Mutations in a nanobody directed at a putative tail assembly chaperone

A lone phenylalanine is the only aromatic residue in the largely helical site examined here, where it has leucines, asparagines and aspartates for company. The target is a putative tail assembly chaperone, possibly a single domain of it, and the binder is a nanobody. All structures and effects on binding described here come from computer prediction, not from laboratory measurement.

Target sequence: MKYFKDSNSSVYAYPSDGSQDAFIKDGLIPITEEEAMLILNPPPTPEEVLESNKQRKVALIAECNAHINSNQWPSKLALGRLSDAEKTTFNKWLDYLDALNAVDPTNPVWPTAPSV

Starting nanobody: EVQLQASGGGLVQAGGSLRLSCAASRSISSFLYMGWYRQAPGKQRELVASIFGNGSADYPDSVKGRFAISRDNAENTVYLQMNSLKPEDTAVYYCNTIDRRLRLFWGQGTQVTVSS

This is the structural model for those sequences.
Amino acid sequence: MKYFKDSNSSVYAYPSDGSQDAFIKDGLIPITEEEAMLILNPPPTPEEVLESNKQRKVALIAECNAHINSNQWPSKLALGRLSDAEKTTFNKWLDYLDALNAVDPTNPVWPTAPSV
Amino acid sequence: EVQLQASGGGLVQAGGSLRLSCAASRSISSFLYMGWYRQAPGKQRELVASIFGNGSADYPDSVKGRFAISRDNAENTVYLQMNSLKPEDTAVYYCNTIDRRLRLFWGQGTQVTVSS
């Protein structure tokens, strides 16, 4: 395929053998395949990376809270039913939650979840 | 340290509704967990509703579909909306939170009495 762009950065592709050359729209600028692929599949922008990091932080916090809830650790503690081993595990997950809350989405360092 | 103030109890006819409030001495936006519990005469204290920092809520089957827990960060208050009340819902209701060191903080109880 040989590639072209218009003034709005729309990409056009035609057979390299010249079989469709009569149909090439006037005013197109020839570009390399590499340039065409960068236009069609640009790397994420800094804003897109930041948004992805914010969403990952939210998702990991939600998963951590869901894990704590499914084990019923807070209610077991409140009712005097939480064992010492369960308290130790609960504290590990709380440390993980604290580390997640402290993640800066602009420069993230992702903590590792405790073993399940 | 946190102080919790539960209120909104009273006498209501079966099928009626009440809304309990749990006001906190600190911002509730940072709380991992808030819970409502109840204790009827001659019975052990039991979980009624839980709410986590991410807004997820959980209920035992005995109140599911009738009770709803919610939070208002601007008022530093957690609510328990109780609908379709039954005489077996008669109890002293308590709110609770847990800090990062697994210390329990309980509100004073508020009496709910449901007449037939």

Residues are numbered sequentially along each chain, not by an antibody scheme. Each candidate is made by mutating the best design so far and is compared with it.

Candidate 1. D58A and R100P replace the binder's Asp58, which grazes target Asn69 from CDR2, and Arg100, which forms a salt bridge from CDR3 to target Asp98. The predicted affinity comes out behind that of the starting design. Ala58 has no steady contact and Pro100 only brushes target Leu94 and Asp98, although binder Leu102 gains packing on Leu94. The lost charge pair is a plausible cause, but the two mutations are not separated.

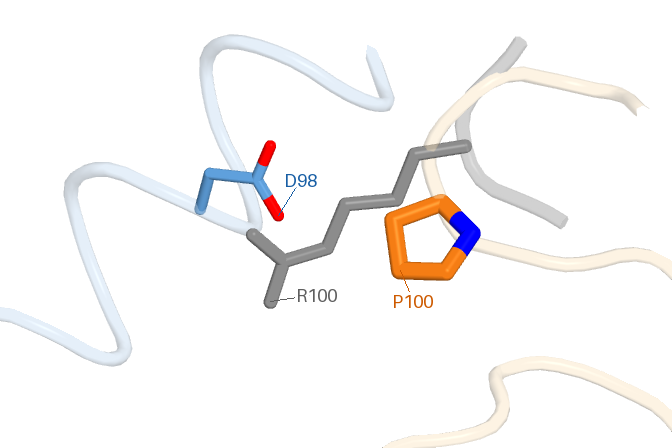
R100P beside target Asp98, with the old side chain in gray, the new one in orange and the target in blue, as in all close-ups. Throughout, dashed lines are the polar contacts of just the one model drawn; the text goes by what most predictions agree on, which may be fewer bonds.

Candidate 2. D58G removes the same light contact with target Asn69, and L104F changes a CDR3 leucine that rests on target Leu77 and Ala78. There is reason to expect much weaker binding. The model cannot place this variant reliably, so it has no contacts to interpret. A rigid ring may fit poorly here, or glycine may loosen CDR2.

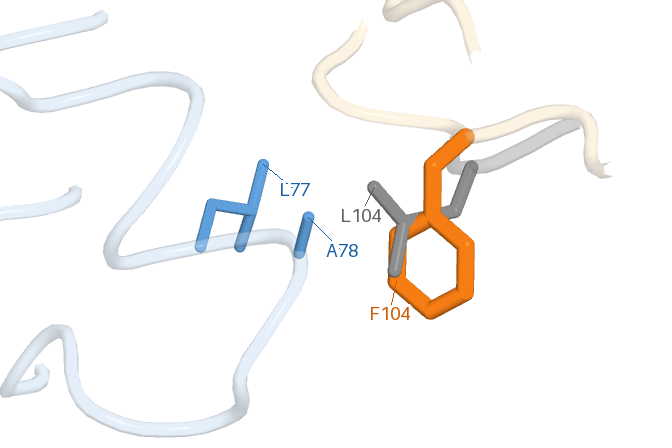
L104F beside target Leu77 and Ala78.

Candidate 3. F52H alters the CDR2 phenylalanine lying against target Ile68, Asn69 and Pro74, while L102N alters the CDR3 leucine lying against target Leu77, Lys87, Phe90 and Asn91. The pair is expected to lower affinity sharply. No dependable bound arrangement emerges. Both mutations put polar groups into partly nonpolar surroundings, which probably costs hydrophobic packing, though their shares are unknown.

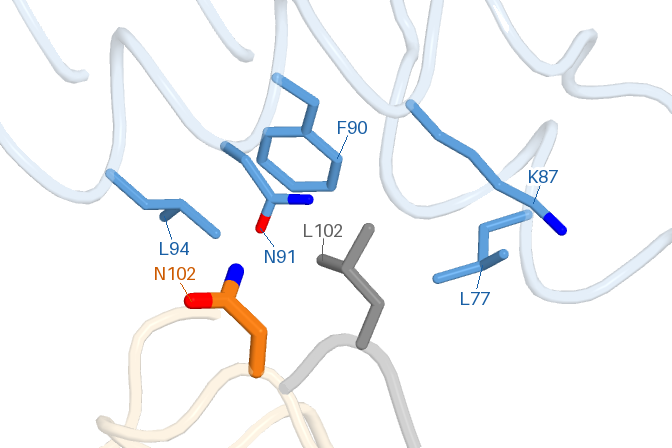
L102N overlaid on the earlier design's pose, with target Leu77, Lys87, Phe90, Asn91 and Leu94.

Candidate 4. L32M and Y33F change neighboring CDR1 residues, of which Leu32 contacts target Phe90 and Tyr33 contacts target Pro74. The variant is predicted to bind about as well as the starting design, which is retained. Met32 lies against target Leu94 instead, Phe33 stays on Pro74, and binder Phe52 picks up target Asn65. One nonpolar contact is traded for another, and the tyrosine hydroxyl appears dispensable in this combination.

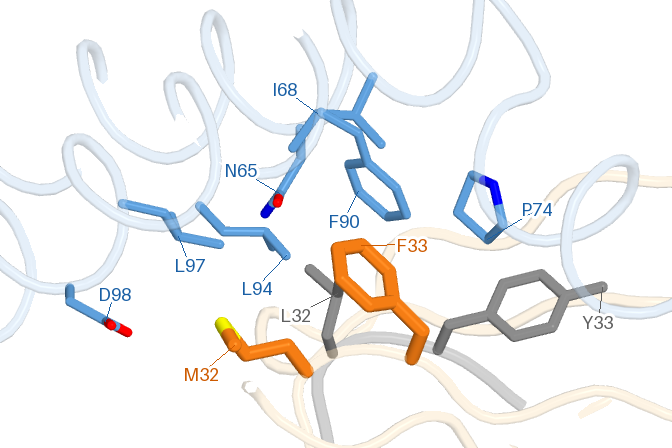
L32M and Y33F among target residues including Pro74, Phe90 and Leu94.

Candidate 5. L32S and Y33I replace the same two residues, the binder's contacts with target Phe90 and Pro74. The computed affinity comes out ahead, and this becomes the best design so far. Ser32 has no steady partner, but Ile33 now reaches both Pro74 and Phe90. Binder Phe52 leaves Pro74 and gains target Asn65 and Leu97, framework Gln44 hydrogen-bonds to target Arg81, and binder Leu104 loses target Leu77. Smaller CDR1 side chains may let the nanobody settle more snugly, although neither mutation can be credited alone.

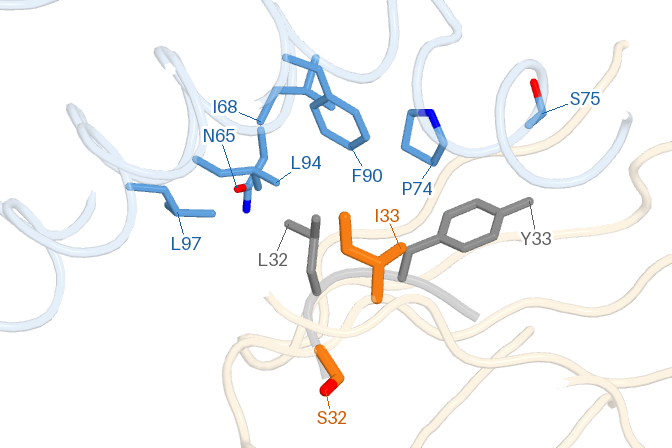
Y33I and L32S among target residues including Pro74, Phe90 and Leu97.

Candidate 6. N54Q and D58K act on CDR2, where Asn54 now hydrogen-bonds to target Asn65 and Asp58 sits against target Asn69. The predictions give reason to expect far weaker binding. Lys58 still meets Asn69, but Gln54 only skims Asn65. Binder Ser56 also loses its contact with Asn65, and the bond from binder Gln44 to target Arg81 disappears. The longer amide probably mismatches the hydrogen-bond distance, and the charge reversal may add to the cost.

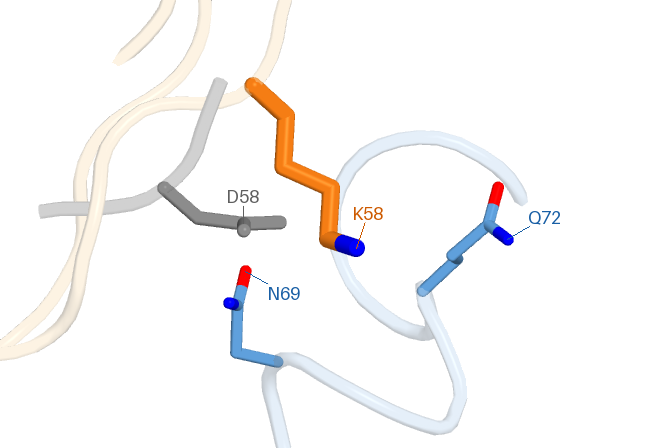
D58K beside target Asn69 and Gln72.

Candidate 7. F52Y adds a hydroxyl to the binder ring that contacts target Asn65, Ile68, Asn69 and Leu97. This mutation is expected to lower affinity for the target. Tyr52 keeps the first three contacts and hydrogen-bonds to Asn69, but no longer reaches Leu97. The new bond apparently fails to repay the lost nonpolar contact, perhaps because a hydroxyl must give up bonds to water to enter the interface.

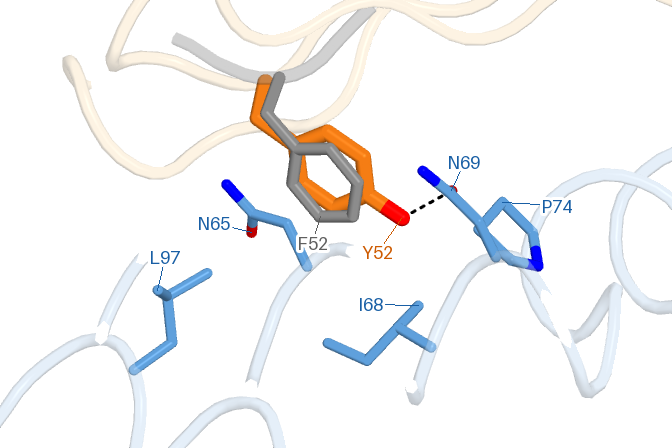
F52Y with target Asn65, Ile68, Asn69, Pro74 and Leu97.

Candidate 8. F52H replaces that same ring, and R100Y replaces an arginine that now forms salt bridges with target Asp95 and Asp98, hydrogen-bonds to Asn91 and lies along Leu94. The variant binds far worse in the model. His52 hydrogen-bonds to target Asn65 and Asn69 but loses Leu97. Tyr100 rests on target Leu94, Leu97 and Asp98 and bonds to Asn101. Binder Asn54 gains target Ile61, while Ser56 loses Asn65. The new neutral bonds seem a poor exchange for the salt bridges and the phenylalanine's packing.

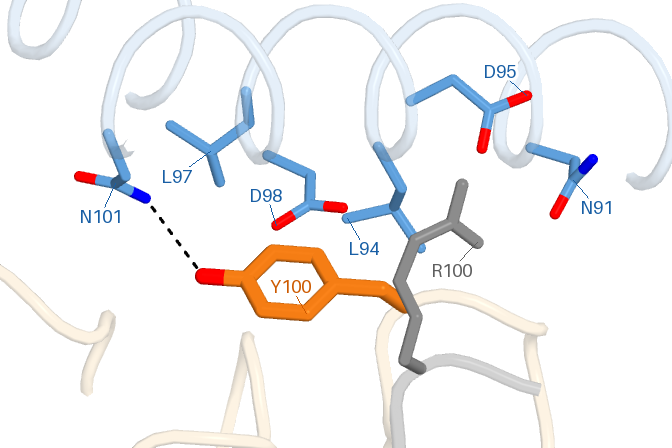
R100Y among target residues including Leu94, Asp95, Asp98 and Asn101.

Candidate 9. L102W enlarges the CDR3 leucine that sits against target Leu77, Lys87, Phe90 and Asn91. Set against the best design so far, the predicted affinity comes out far behind. The model finds no trustworthy placement for the variant. Tryptophan is also hydrophobic, so the likely difficulty is the size and shape of its double ring.

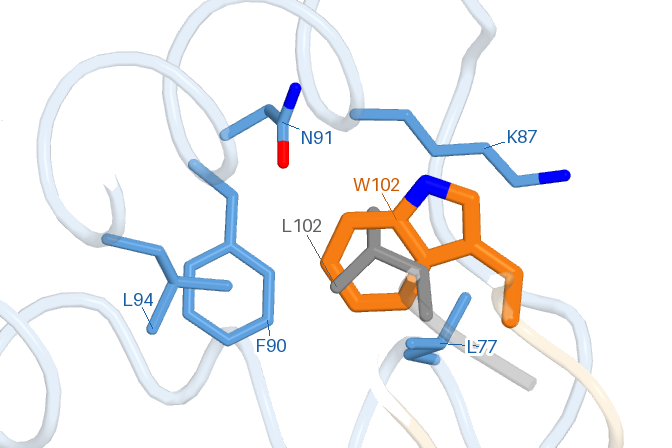
L102W with target Leu77, Lys87, Phe90, Asn91 and Leu94.

Candidate 10. F52Y returns together with N54E, changing the ring that spans target Asn65, Ile68, Asn69 and Leu97 and the amide that bonds to Asn65. Binding is expected to be weaker. Tyr52 again bonds to Asn69 and loses Leu97, this time also touching target Pro74. Glu54 keeps the Asn65 bond and adds target Ile61, while binder Arg100 loses its salt bridge to Asp95. F52Y alone is already unfavorable, so the glutamate's own effect is unclear.

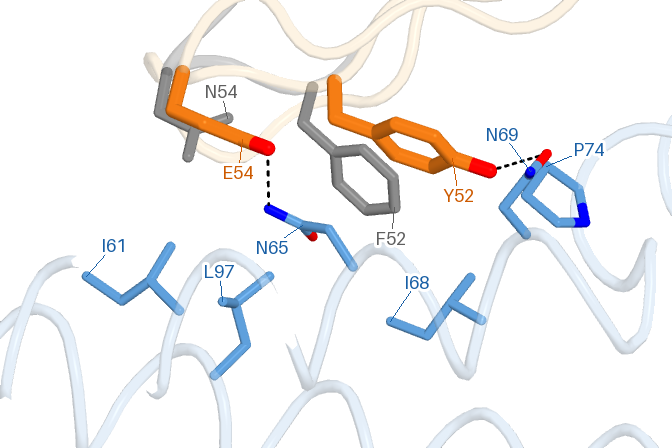
F52Y and N54E among target residues including Ile61, Asn65, Asn69 and Leu97.

Candidate 11. F31S replaces a CDR1 phenylalanine that leans on target Asn101. The mutation is expected to raise affinity, and it joins L32S and Y33I in the best design so far. Ser31 merely brushes target Asp98, so new contacts do not explain the gain. One possibility is that a large nonpolar ring is poorly suited to this polar edge of the site.

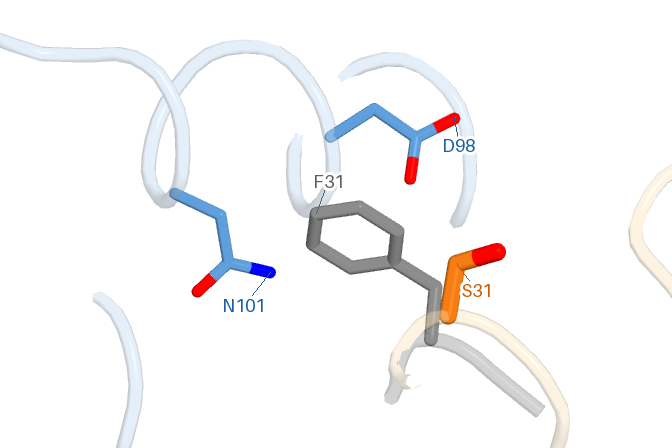
F31S beside target Asp98 and Asn101.

Candidate 12. F52I and D58R replace the CDR2 ring on target Asn65, Ile68, Asn69 and Leu97 and the aspartate on Asn69. The variant is predicted to bind worse. Ile52 holds three of those contacts but falls short of Leu97, Arg58 touches target Asn69 and Gln72, and binder Asn54 loses its bond to Asn65. Hydrophobic character without the ring's reach may be insufficient, although the arginine could also be responsible.

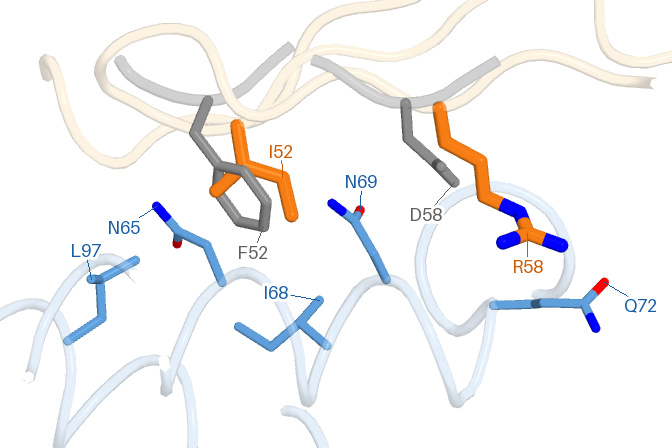
F52I and D58R with target Asn65, Ile68, Asn69, Gln72 and Leu97.

Candidate 13. S31G and S56T change two binder serines, the first grazing target Asp98 and the second resting on target Asn65. The modelled affinity comes out about even, and both serines are retained. Gly31 has no steady contact, while Thr56 keeps the packing and adds a hydrogen bond to Asn65. Either both positions tolerate small changes or the two effects cancel.

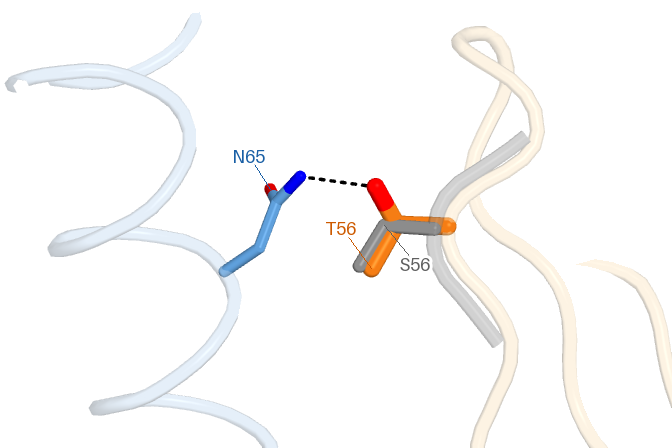
S56T beside target Asn65.

Candidate 14. F52A removes the ring that contacts target Asn65, Ile68, Asn69 and Leu97, and N54D puts a charge on the residue bonded to Asn65. There is reason to expect weaker binding. Ala52 touches only Asn65. Asp54 preserves the hydrogen bond and gains target Ile61, while binder Ser56 loses Asn65. The space left by the ring is the likeliest cause, though it is not tested alone.

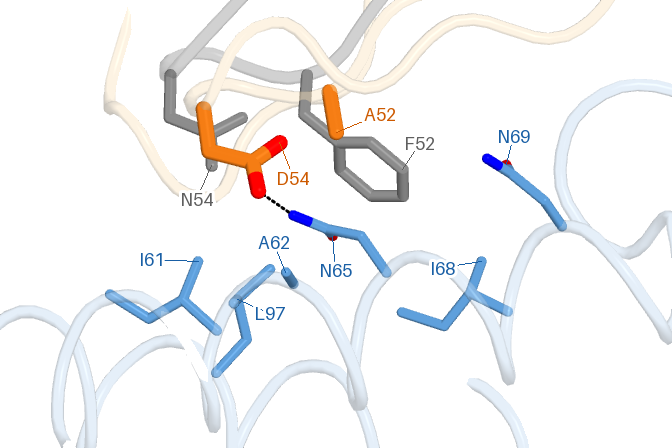
F52A and N54D among target residues including Ile61, Asn65, Ile68 and Leu97.

Candidate 15. L102Y replaces the CDR3 leucine, which now contacts target Leu77, Lys87 and Phe90. This change is expected to lower affinity greatly. Tyr102 keeps all three contacts and adds target Asn91, and binder Ser31 gains hydrogen bonds to target Asp98 and Asn101, while Ser56 loses Asn65. These contacts do not account for so large a drop. Together with the tryptophan result, it suggests that this spot suits a compact aliphatic side chain better than a bulky ring.

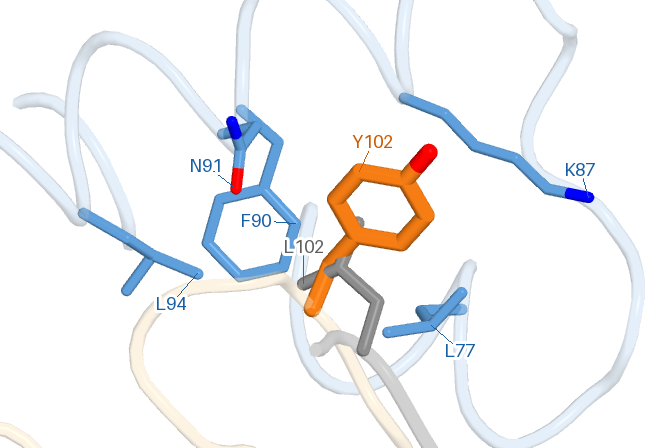
L102Y with target Leu77, Lys87, Phe90, Asn91 and Leu94.

Candidate 16. N54Q, now on its own, lengthens the CDR2 amide that hydrogen-bonds to target Asn65. The variant binds worse according to the prediction. Gln54 has no steady contact, and a new bond from binder Ser56 to target Asn69 does not compensate. Since the chemical group is unchanged, side-chain length is the probable cause. The larger drop in candidate 6 hints at an added cost from D58K, although that design also lacks F31S.

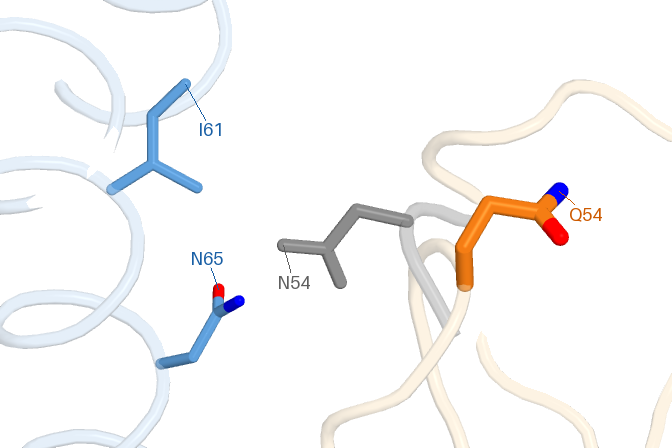
N54Q beside target Ile61 and Asn65.

Candidate 17. R100W replaces the CDR3 arginine that pairs with target Asp95 and Asp98, bonds to Asn91 and lies on Leu94. The computed affinity comes out far behind. No reliable complex is obtained. Like proline and tyrosine, tryptophan offers the two aspartates no positive charge, and this single mutation supports the inference that arginine anchors this part of the interface.

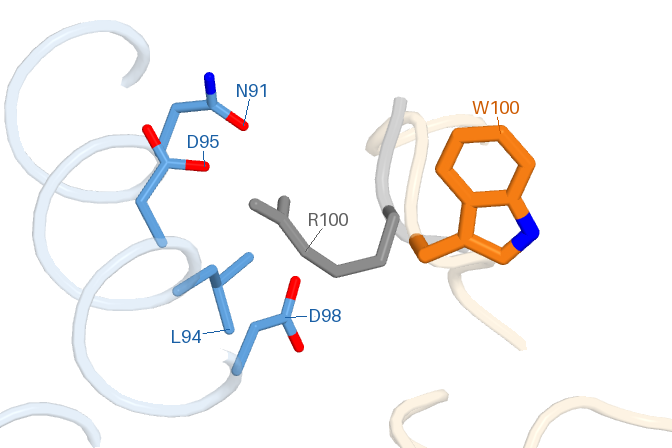
R100W overlaid on the earlier design's pose, with target Asn91, Leu94, Asp95 and Asp98.

Candidate 18. I98S replaces a CDR3 isoleucine seated against target Pro74 and Leu77. Binding is expected to be weaker. Ser98 only grazes Leu77. Binder Leu104 regains Leu77 and Ser31 bonds to target Asp98, while Ser56 loses target Asn65 and Arg100 packs less closely on Asp98. A small polar residue probably leaves this nonpolar patch underfilled.

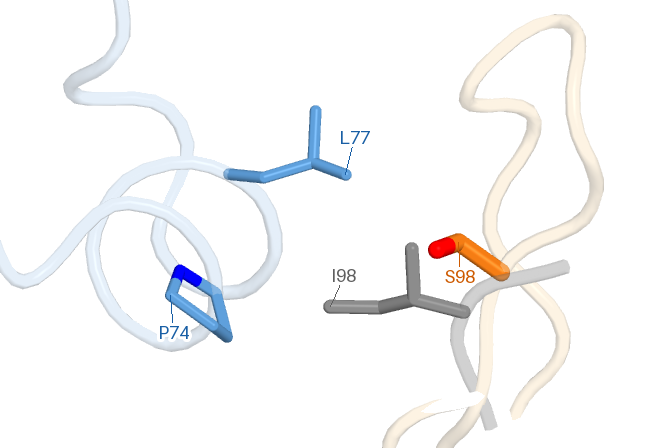
I98S beside target Pro74 and Leu77.

The best design overall is candidate 11, which carries F31S, L32S and Y33I, all in CDR1. It is predicted to bind far better than the starting nanobody, and its interface is modelled with confidence.

Final sequence: EVQLQASGGGLVQAGGSLRLSCAASRSISSSSIMGWYRQAPGKQRELVASIFGNGSADYPDSVKGRFAISRDNAENTVYLQMNSLKPEDTAVYYCNTIDRRLRLFWGQGTQVTVSS

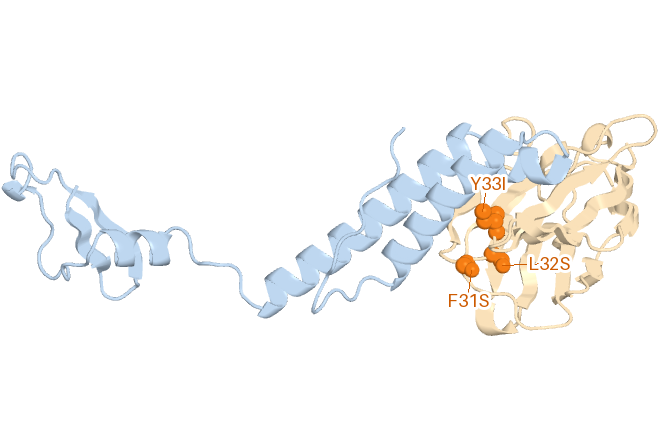
The whole final complex, with the target in pale blue, the binder in pale orange and the side chains that differ from the start as orange spheres.

For this target, the predictions favor closely fitted nonpolar side chains flanked by a few well-placed polar ones. In CDR3, they favor leucine at position 102 against target Leu77, Lys87 and Phe90, isoleucine at 98 against Pro74 and Leu77, and arginine at 100 facing Asp95 and Asp98. In CDR2, they favor phenylalanine at 52, which reaches target Leu97 where no tested replacement does, and a short amide at 54 for the bond to Asn65. In CDR1, they favor small residues at 31 and 32 beside an isoleucine at 33 that spans target Pro74 and Phe90.

Binder Asp58 and Leu104 are reasonable to keep, although neither is mutated alone. Framework residues Tyr37, Gln44, Arg45, Leu47 and Trp106 cover target Ser75, Ala78, Leu79 and Arg81, but their preferences are untested. The predictions argue against large rings at binder positions 31, 100 and 102, serine at 98 and glutamine at 54. They also disfavor giving up nonpolar packing or a salt bridge in return for extra hydrogen bonds.